# Side-chain edits in a nanobody designed against a HEPN domain protein

The starting design was a 118-residue nanobody, modelled against a helical face of a HEPN domain-containing protein from Pseudomonadota. All structures and binding outcomes here were computational estimates, and none was measured.

Target sequence: MKPTLQAHLLERAASFLVMADHVAEPEARLCGEPLLQNVGYALELGLKALLVERGWDDDRCRIEVRHDIAKALGEAAKVGFVPAHPDLAALIATISPYYKRHGLSELVATGGLAMSPDQALAVTRSLLDQVRVSVTK

Starting nanobody: QVQLQESGGGLVQAGGSLRLSCAASGSIDIFSTMGWYRQAPGKEREFVAAIGYFGFTFYADSVKGRFTISRDNAKNTVYLQMNSLKPEDTAVYYCAVSENIGSPLSYWGQGTQVTVSS

A model of the two together, with the target as the first chain:
């Protein structure tokens, strides 16, 4: 079976989330940079998969979103996406400014995200579960 | 339930090559990730490589350029081609697969020994 673009994007997102779980420090109270980098990739690609399912093409994702996860979430809302997990918007709002400019080390150094590794992983997985339902219909 | 069967391990001289295989039986989610991990004596298990159903790949920095992961979905089999082997690659290599989209790897094979002599 040849994958659609949105299925391909979602596969990549899922793989990055598996990697995020793998690089999470055991018993860490706060998220480290390797975890957040992979969470960021998963969030970006998951939201792009949703946008493509709703009619965007790859060029539009590249030009209008690039690596701006917060913008991707805003565009998803315009096409009817409502996050199932209440903490998704807060996670994205916190990491997106740093993620898009390769500055996650600064966020980690300041302790600016109070979310635990397990919480960040669960929030991200909730997004991918929602997108999967849309993509596989 | 997924069962994993690894093969292809053995003894090889430094600079040599080996190809590992891991066949999965049972139902595999099309968004599953399959991967290889290794554990040397007295050390923690470490990630080696992973591949998604549609071919997206990841590698540990220590193996990039030397190892290649591939997947045959018709056979539910993942392969690890290991070239330019070094003594520090000596370990038991484990195949693993994720149960659901983005889930931790929860099904593991029994492992196959790879020994690289100087």
């Amino acid at each position: 079976m040849k994958p659609t673009l949105q299925a391909h994007l979602l596969e990549r997102a899922a793989s990055f989330l598996v990697m995020a779980d793998h690089v999470a420090e055991p018993e860490a109270r706060l998220c480290g940079e390797p975890l957040l980098q992979n969470v960021g990739y998963a969030l970006e690609l998951g939201l792009k998969a949703l946008l493509v399912e709703r009619g965007w093409d790859d060029d539009r994702c590249r030009i209008e979103v690039r690596h701006d996860i917060a913008k991707a979430l805003g565009e998803a809302a315009k096409v009817g996406f409502v996050p199932a997990h209440p903490d998704l918007a807060a996670l994205i709002a916190t990491i997106s400014p740093y993620y898009k400019r390769h500055g996650l080390s600064e966020l980690v150094a300041t302790g600016g995200l109070a979310m635990s590794p397990d919480q960040a992983l669960a929030v991200t997985r909730s997004l991918l579960d929602q997108v999967r339902v849309s993509v596989t219909k | 339930q997924v069962q994993l069967q690894e093969s292809g391990g053995g003894l090889v001289q430094a600079g040599g090559s080996l190809r590992l295989s891991c066949a999965a039986s049972g139902s595999i989610d099309i968004f599953s990730t399959m991967g290889w991990y290794r554990q040397a004596p007295g050390k923690e298990r470490e990630f080696v490589a992973a591949i998604g159903y549609f071919g997206f790949t990841f590698y540990a920095d220590s193996v990039k350029g030397r190892f290649t992961i591939s997947r045959d979905n018709a056979k539910n089999t993942v392969y690890l081609q290991m070239n330019s082997l070094k003594p520090e690659d000596t370990a038991v290599y484990y195949c693993a697969v994720s149960e659901n989209i983005g889930s931790p790897l929860s099904y593991w094979g029994q492992g196959t020994q790879v020994t690289v002599s100087s």

Numbering runs sequentially along each chain, without an antibody scheme. In the binder's CDR1, Asp29 formed a salt bridge with target Arg132, against which Phe31 also rested. CDR2 laid Phe54, Phe56 and Phe58 along the target from Pro3 to Met19, and its backbone hydrogen-bonded to target Glu11. CDR3 placed Ile101 between target helices, while framework residues Tyr37 and Phe47 met target His22.

## Trial 1. Phe54 to His

Binder Phe54, which lay against target Pro3, Ala7, His8 and Glu11 and hydrogen-bonded to Glu11 through its backbone, became His. The variant underperformed the baseline, the best design so far, by a wide margin in silico. It had no reliable pose. The smaller, more polar ring may have suited this patch poorly within the starting loop.

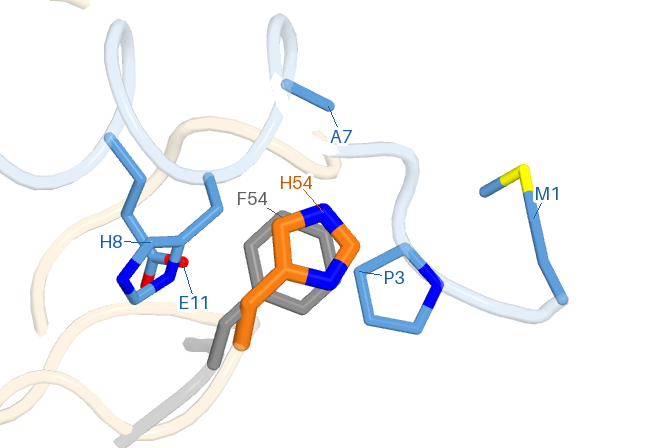
Phe54 to His is shown with the old side chain in gray, the new in orange, and target residues including Pro3, Ala7, His8 and Glu11 in blue. Each close-up shows one of several predicted models, with close polar atoms joined by dashes; the text counts only contacts that most of the models share.

## Trial 2. Phe54 to Leu and Phe58 to Ser

Phe54 to Leu was paired with Phe58 to Ser, removing a binder ring that covered target Ser15, Phe16 and Met19. The pair underperformed in silico and could not be placed with confidence. Lost nonpolar surface was a plausible cause, though neither edit was isolated.

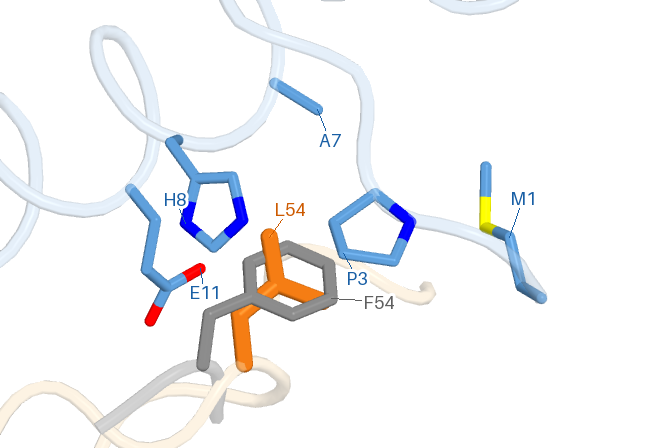
Phe54 to Leu appears beside target Pro3, Ala7, His8 and Glu11.

## Trial 3. Phe56 to Gln

Gln replaced binder Phe56, whose ring touched target Arg12, Ser15 and Phe16 and whose backbone bonded to Glu11. In silico the variant ran about level with the baseline, which was retained. Gln56 hydrogen-bonded to target Arg12, but the backbone bonds from binder positions 54 to 56 to Glu11 disappeared. The new polar contact may have offset those losses.

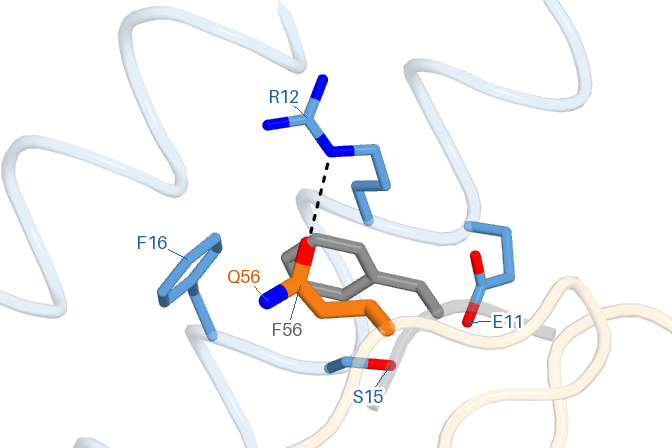
Phe56 to Gln is drawn with target Glu11, Arg12, Ser15 and Phe16.

## Trial 4. Four consecutive CDR3 positions

The binder received Ile101 to Leu, Gly102 to Asp, Ser103 to Lys and Pro104 to Trp. Ile101 had nestled among target Leu10, Ala14, Leu128, Asp129 and Arg132, and Pro104 against target Asp21. The two residues between them only grazed the surface around target Val18 and Arg125.

This set heavily underperformed in silico, with no dependable pose. Replacing both a flexible glycine and a rigid proline could have reshaped the loop.

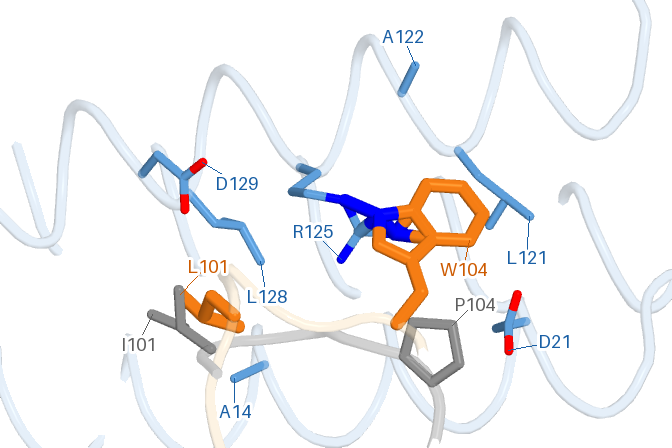
Ile101 to Leu and Pro104 to Trp appear with target Ala14, Asp21, Arg125 and Leu128.

## Trial 5. Positions 53, 55, 58 and 101

Tyr53 to Trp and Gly55 to His accompanied Phe58 to Ser and Ile101 to Met. Binder Tyr53 had brushed target Glu11, to which the Gly55 backbone bonded, while Phe58 and Ile101 occupied largely nonpolar patches. The baseline far outperformed this variant in silico. No trustworthy pose emerged, so crowding in CDR2 and lost packing remained only possibilities.

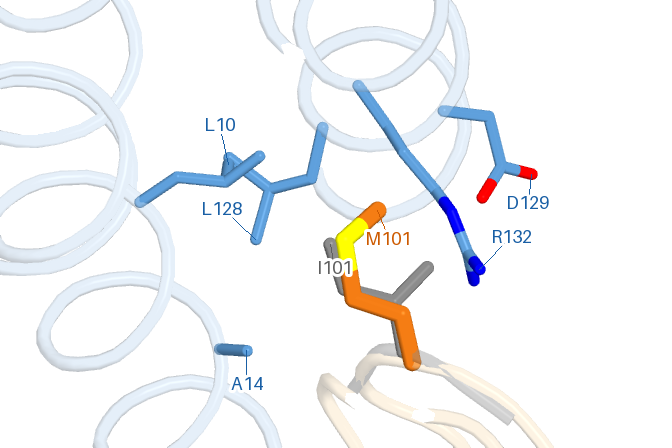
Ile101 to Met is shown among target Leu10, Ala14, Leu128, Asp129 and Arg132.

## Trial 6. Phe54 to Leu and Ile101 to Leu

Leucine replaced both binder Phe54, beside target Ala7 and His8, and binder Ile101, beside target Leu10 and Leu128. The result underperformed in silico, and its placement was uncertain. Both positions stayed hydrophobic, suggesting that size or shape mattered at one or both.

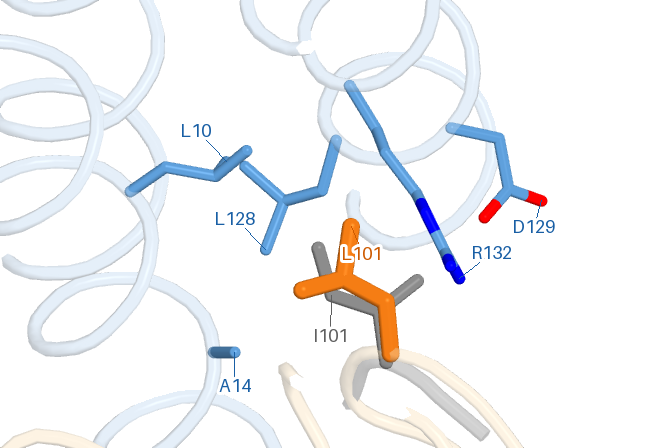
Target Leu10, Ala14, Leu128 and Arg132 are drawn around Ile101 to Leu.

## Trial 7. Positions 29, 52, 54 and 105

The edits were Asp29 to Thr, Gly52 to Leu, Phe54 to Tyr and Leu105 to Glu. Binder Asp29 had paired with target Arg132, Gly52 had skimmed target Glu11 and Ser15, Phe54 had covered the patch around target Ala7, and Leu105 had leaned on target Val18.

In silico the combination underperformed severely and yielded no reliable pose. Removing the salt bridge or bringing a charge to Val18 might each have contributed.

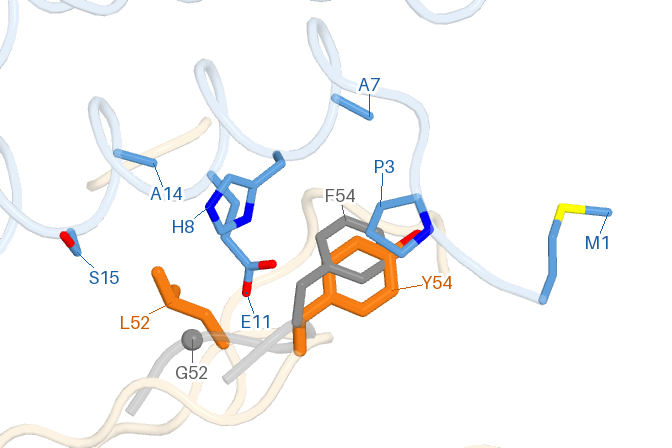
Phe54 to Tyr and Gly52 to Leu appear near target Ala7, His8, Glu11 and Ser15.

## Trial 8. Phe54 to Gly and Phe56 to Ser

Phe54 to Gly and Phe56 to Ser stripped the binder of rings that touched target His8 and Phe16, respectively, along with their neighbours. The variant greatly underperformed in silico, leaving no credible pose to inspect. Glycine may have loosened the loop while too little replaced the lost contacts.

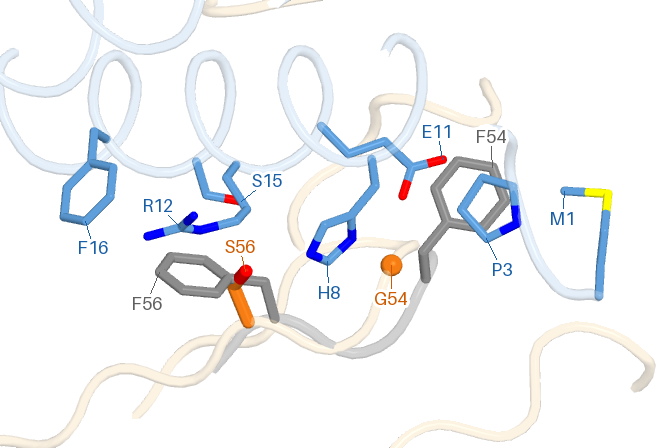
Phe54 to Gly and Phe56 to Ser are shown with target His8, Glu11, Arg12 and Phe16.

## Trial 9. Ile30 to Tyr

Binder Ile30, in only glancing contact with target Met1, was changed to Tyr. This edit underperformed in silico and gave no dependable pose. So marginal a contact did not explain the loss.

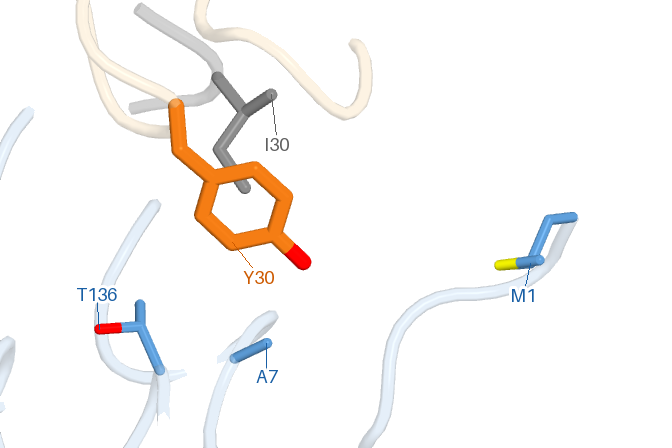
Ile30 to Tyr is drawn with target Met1, Ala7 and Thr136.

## Trial 10. Positions 53, 54, 56 and 101

Tyr53 to His, Phe54 to Ser and Phe56 to Asn came with Ile101 to Leu. The three binder rings had clustered around target Glu11, and Ile101 had sat between the helices. Together the edits outperformed the baseline in silico, and all four were carried forward.

His53 pressed against target Glu11 and hydrogen-bonded to it, and Ser54 also touched it. Asn56 met target Arg12 and bonded to Ser15. Leu101 no longer packed against target Asp129 but gained a backbone bond to Arg125. Elsewhere, binder Phe31 lost its contact with target Ala7, and Gly55 its bond to Glu11. Polar side chains plausibly complemented this polar stretch of helix, although no single edit could be credited.

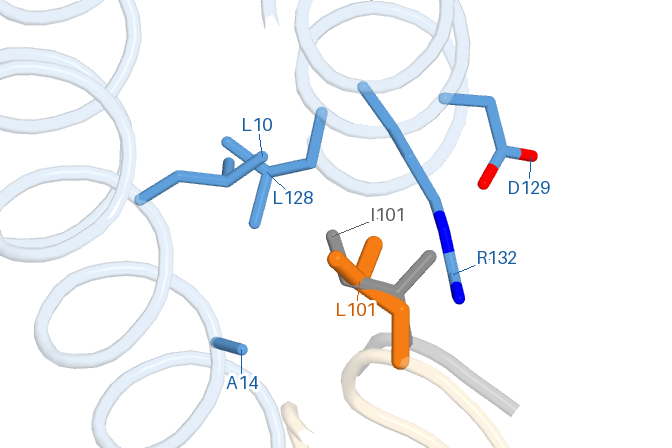
Ile101 to Leu appears among target Leu10, Ala14, Leu128, Asp129 and Arg132.

## Trial 11. Leu105 to Phe

Binder Leu105, resting on target Val18, became Phe. The variant outperformed the baseline in silico and took its place. Phe105 kept the Val18 contact, and binder Ser98 now reached that residue too. The broader ring probably helped enclose the nonpolar valine.

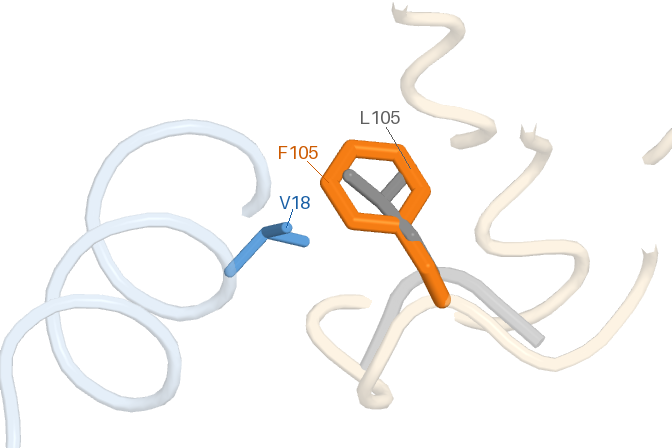
Leu105 to Phe is shown beside target Val18.

## Trial 12. Ser54 to Glu and Asn56 to Asp

Ser54 to Glu and Asn56 to Asp altered the binder residues that touched target Glu11 and hydrogen-bonded to target Ser15, respectively. In silico the pair underperformed sharply, with no reliable placement. Two new carboxylates near Glu11 may have been repelled by it, despite the neighbouring target Arg12.

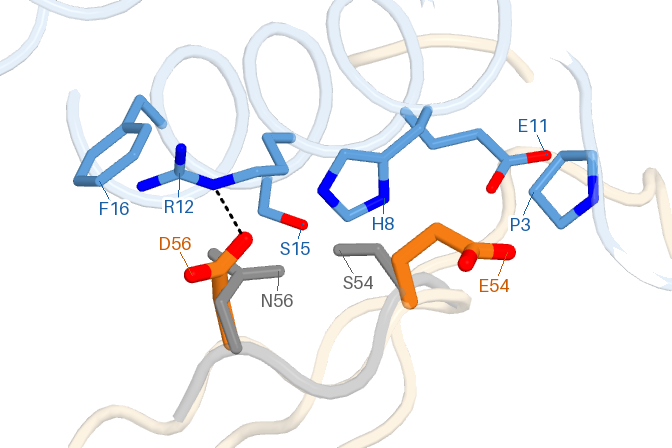
Ser54 to Glu and Asn56 to Asp appear with target His8, Glu11, Arg12 and Ser15.

## Trial 13. Ile30 to Thr and Leu101 to Ile

Ile30 to Thr changed a binder residue that now grazed target Glu11, while Leu101 to Ile restored the original side chain against target Leu10, Ala14, Leu128 and Arg132. This design outperformed the baseline in silico, and both edits were kept.

The contacts at both positions, including the backbone bond to target Arg125, were unchanged and did not explain the gain. Isoleucine may have fitted better, or threonine may have suited the interface edge.

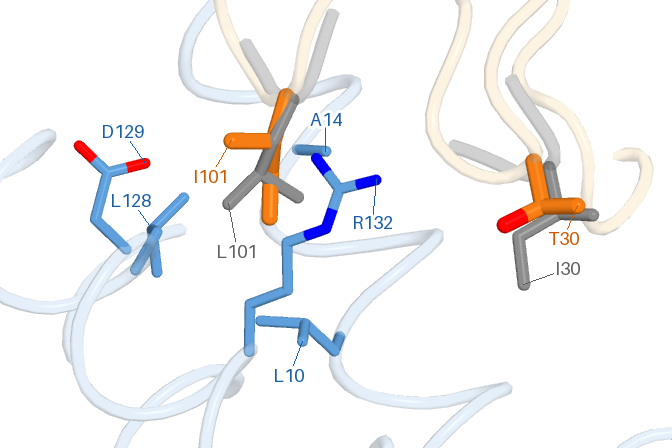
Leu101 to Ile and Ile30 to Thr are drawn with target Leu10, Ala14, Leu128 and Arg132.

## Trial 14. Ser54 to Leu and Ile101 to Leu

Leucine replaced binder Ser54, which now touched target His8 and Glu11 and bonded to Glu11 through its backbone, and Ile101, between the helices. The variant underperformed by a large margin in silico.

Leu54 kept the serine's contacts, but Leu101 lost the backbone bond to target Arg125. Binder His53 exchanged its side-chain bond to Glu11 for a backbone one, Asn56 lost its bond to target Ser15, and Ser98 left target Val18. These scattered changes suggested a shift in how the nanobody sat.

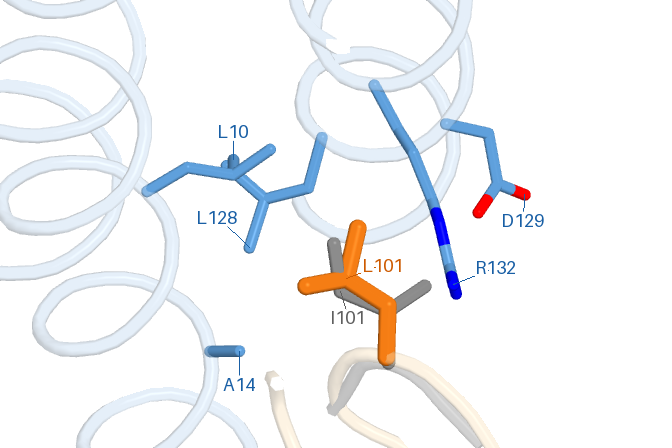
Ile101 to Leu is pictured against target Leu10, Ala14, Leu128 and Arg132.

## Trial 15. Thr33 to Ile

Ile replaced binder Thr33, another neighbour of target Val18. In silico this single edit strongly underperformed, and no convincing pose was found. Although isoleucine might seem a natural partner for valine, the site may have lacked room for it or needed the threonine hydroxyl.

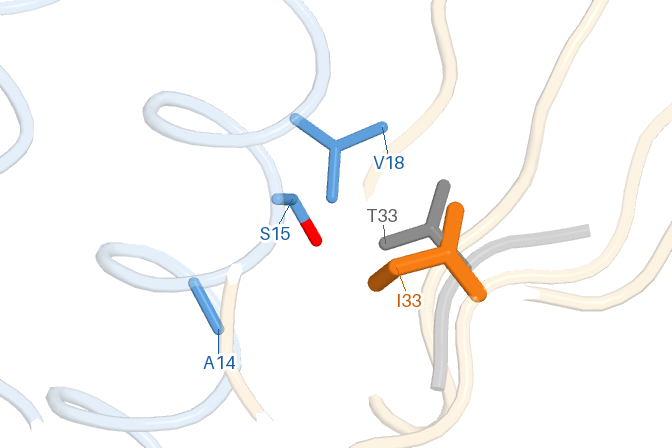
Thr33 to Ile appears beside target Ala14, Ser15 and Val18.

## Trial 16. Thr33 to Ile and Thr57 to Ala

Thr33 to Ile, facing target Val18, was combined with Thr57 to Ala, at a binder position lacking any consistent target contact. The baseline far outperformed the pair in silico. The pose was again uncertain, and Ile33 was probably enough to account for the loss.

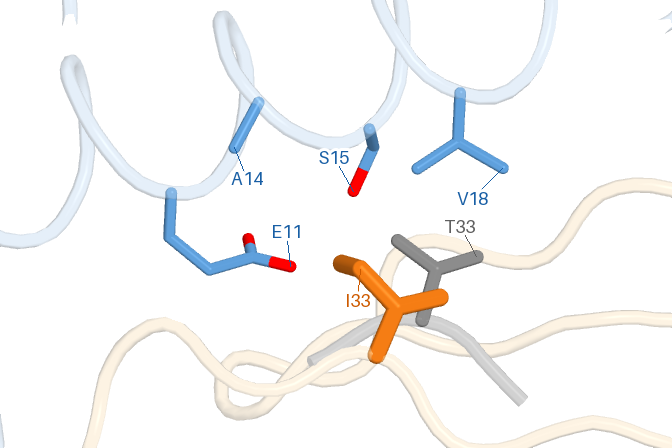
Thr33 to Ile is shown with target Glu11, Ala14, Ser15 and Val18.

## Trial 17. Ser54 to Leu

Binder Ser54, against target His8 and Glu11, was changed to Leu on its own. The edit greatly underperformed in silico and produced no dependable pose, so it could have explained much of the loss in trial 14. The remodelled, polar CDR2 apparently accommodated serine better than a bulkier residue.

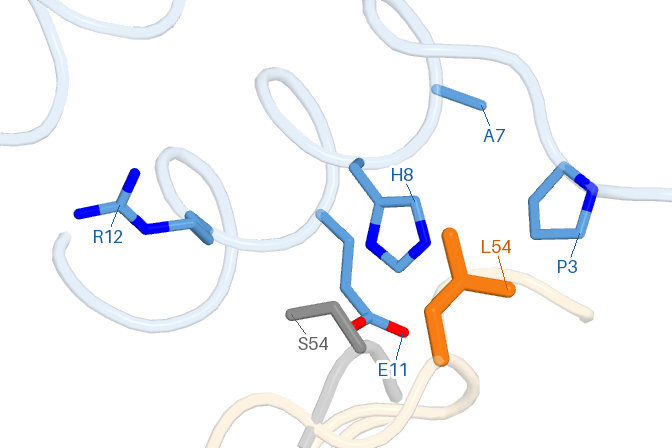
Ser54 to Leu is drawn near target Ala7, His8, Glu11 and Arg12.

## Trial 18. Positions 29, 50, 56 and 58

The binder received Asp29 to Phe, Ala50 to Trp, Asn56 to Ser and Phe58 to Gly. Asp29 had paired with target Arg132, Ala50 had brushed target Met19, Asn56 had engaged target Arg12 and Ser15, and Phe58 had covered target Ser15, Phe16 and Met19.

The variant underperformed heavily in silico and could not be placed reliably. The lost salt bridge, the missing ring and added bulk near Met19 were all possible causes.

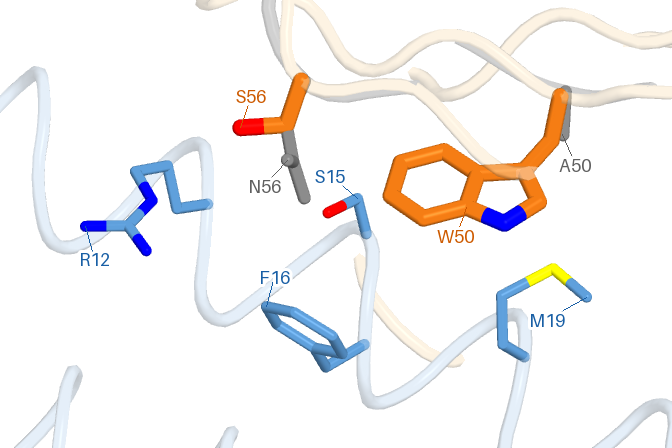
Asn56 to Ser and Ala50 to Trp, laid onto the earlier design's pose, appear with target Arg12, Ser15, Phe16 and Met19.

## What the predictions favored

The best design came from trial 13. It carried Ile30 to Thr, Tyr53 to His, Phe54 to Ser, Phe56 to Asn and Leu105 to Phe. It far outperformed the starting design in silico, and its interface was predicted with moderate confidence.

Final nanobody: QVQLQESGGGLVQAGGSLRLSCAASGSIDTFSTMGWYRQAPGKEREFVAAIGHSGNTFYADSVKGRFTISRDNAKNTVYLQMNSLKPEDTAVYYCAVSENIGSPFSYWGQGTQVTVSS

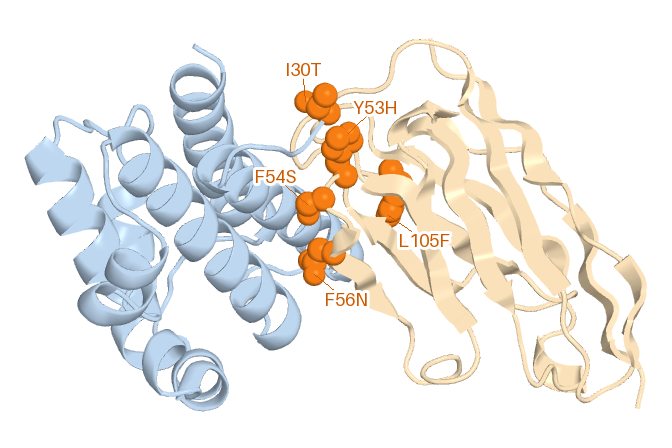
The whole final complex is shown with the target in pale blue, the binder in pale orange, and side chains that differ from the start as orange spheres.

Opposite target Glu11, Arg12 and Ser15, the predictions favored a polar, hydrogen-bonding CDR2, with His53, Ser54 and Asn56 supported as a set. Nonpolar contacts flanked it: binder Ile101 lay among target Leu10, Ala14 and Leu128, Phe58 covered target Phe16 and Met19, and Phe31 met target Leu10 and Thr136. At target Val18, the predictions preferred an aromatic Phe105 and a small Thr33, each supported by a single-edit comparison.

The best design also held the Asp29 salt bridge to target Arg132, backbone bonds from Ile101 and Gly102 to target Arg125, and Tyr37 and Phe47 against target His22, although these contacts were not tested individually.

The predictions disfavored leucine at binder position 54, isoleucine at 33 and, in the starting design, histidine at 54 or tyrosine at 30. They also went against paired acids near target Glu11, and against combinations that removed binder Asp29 or Phe58 or rewrote the middle of CDR3.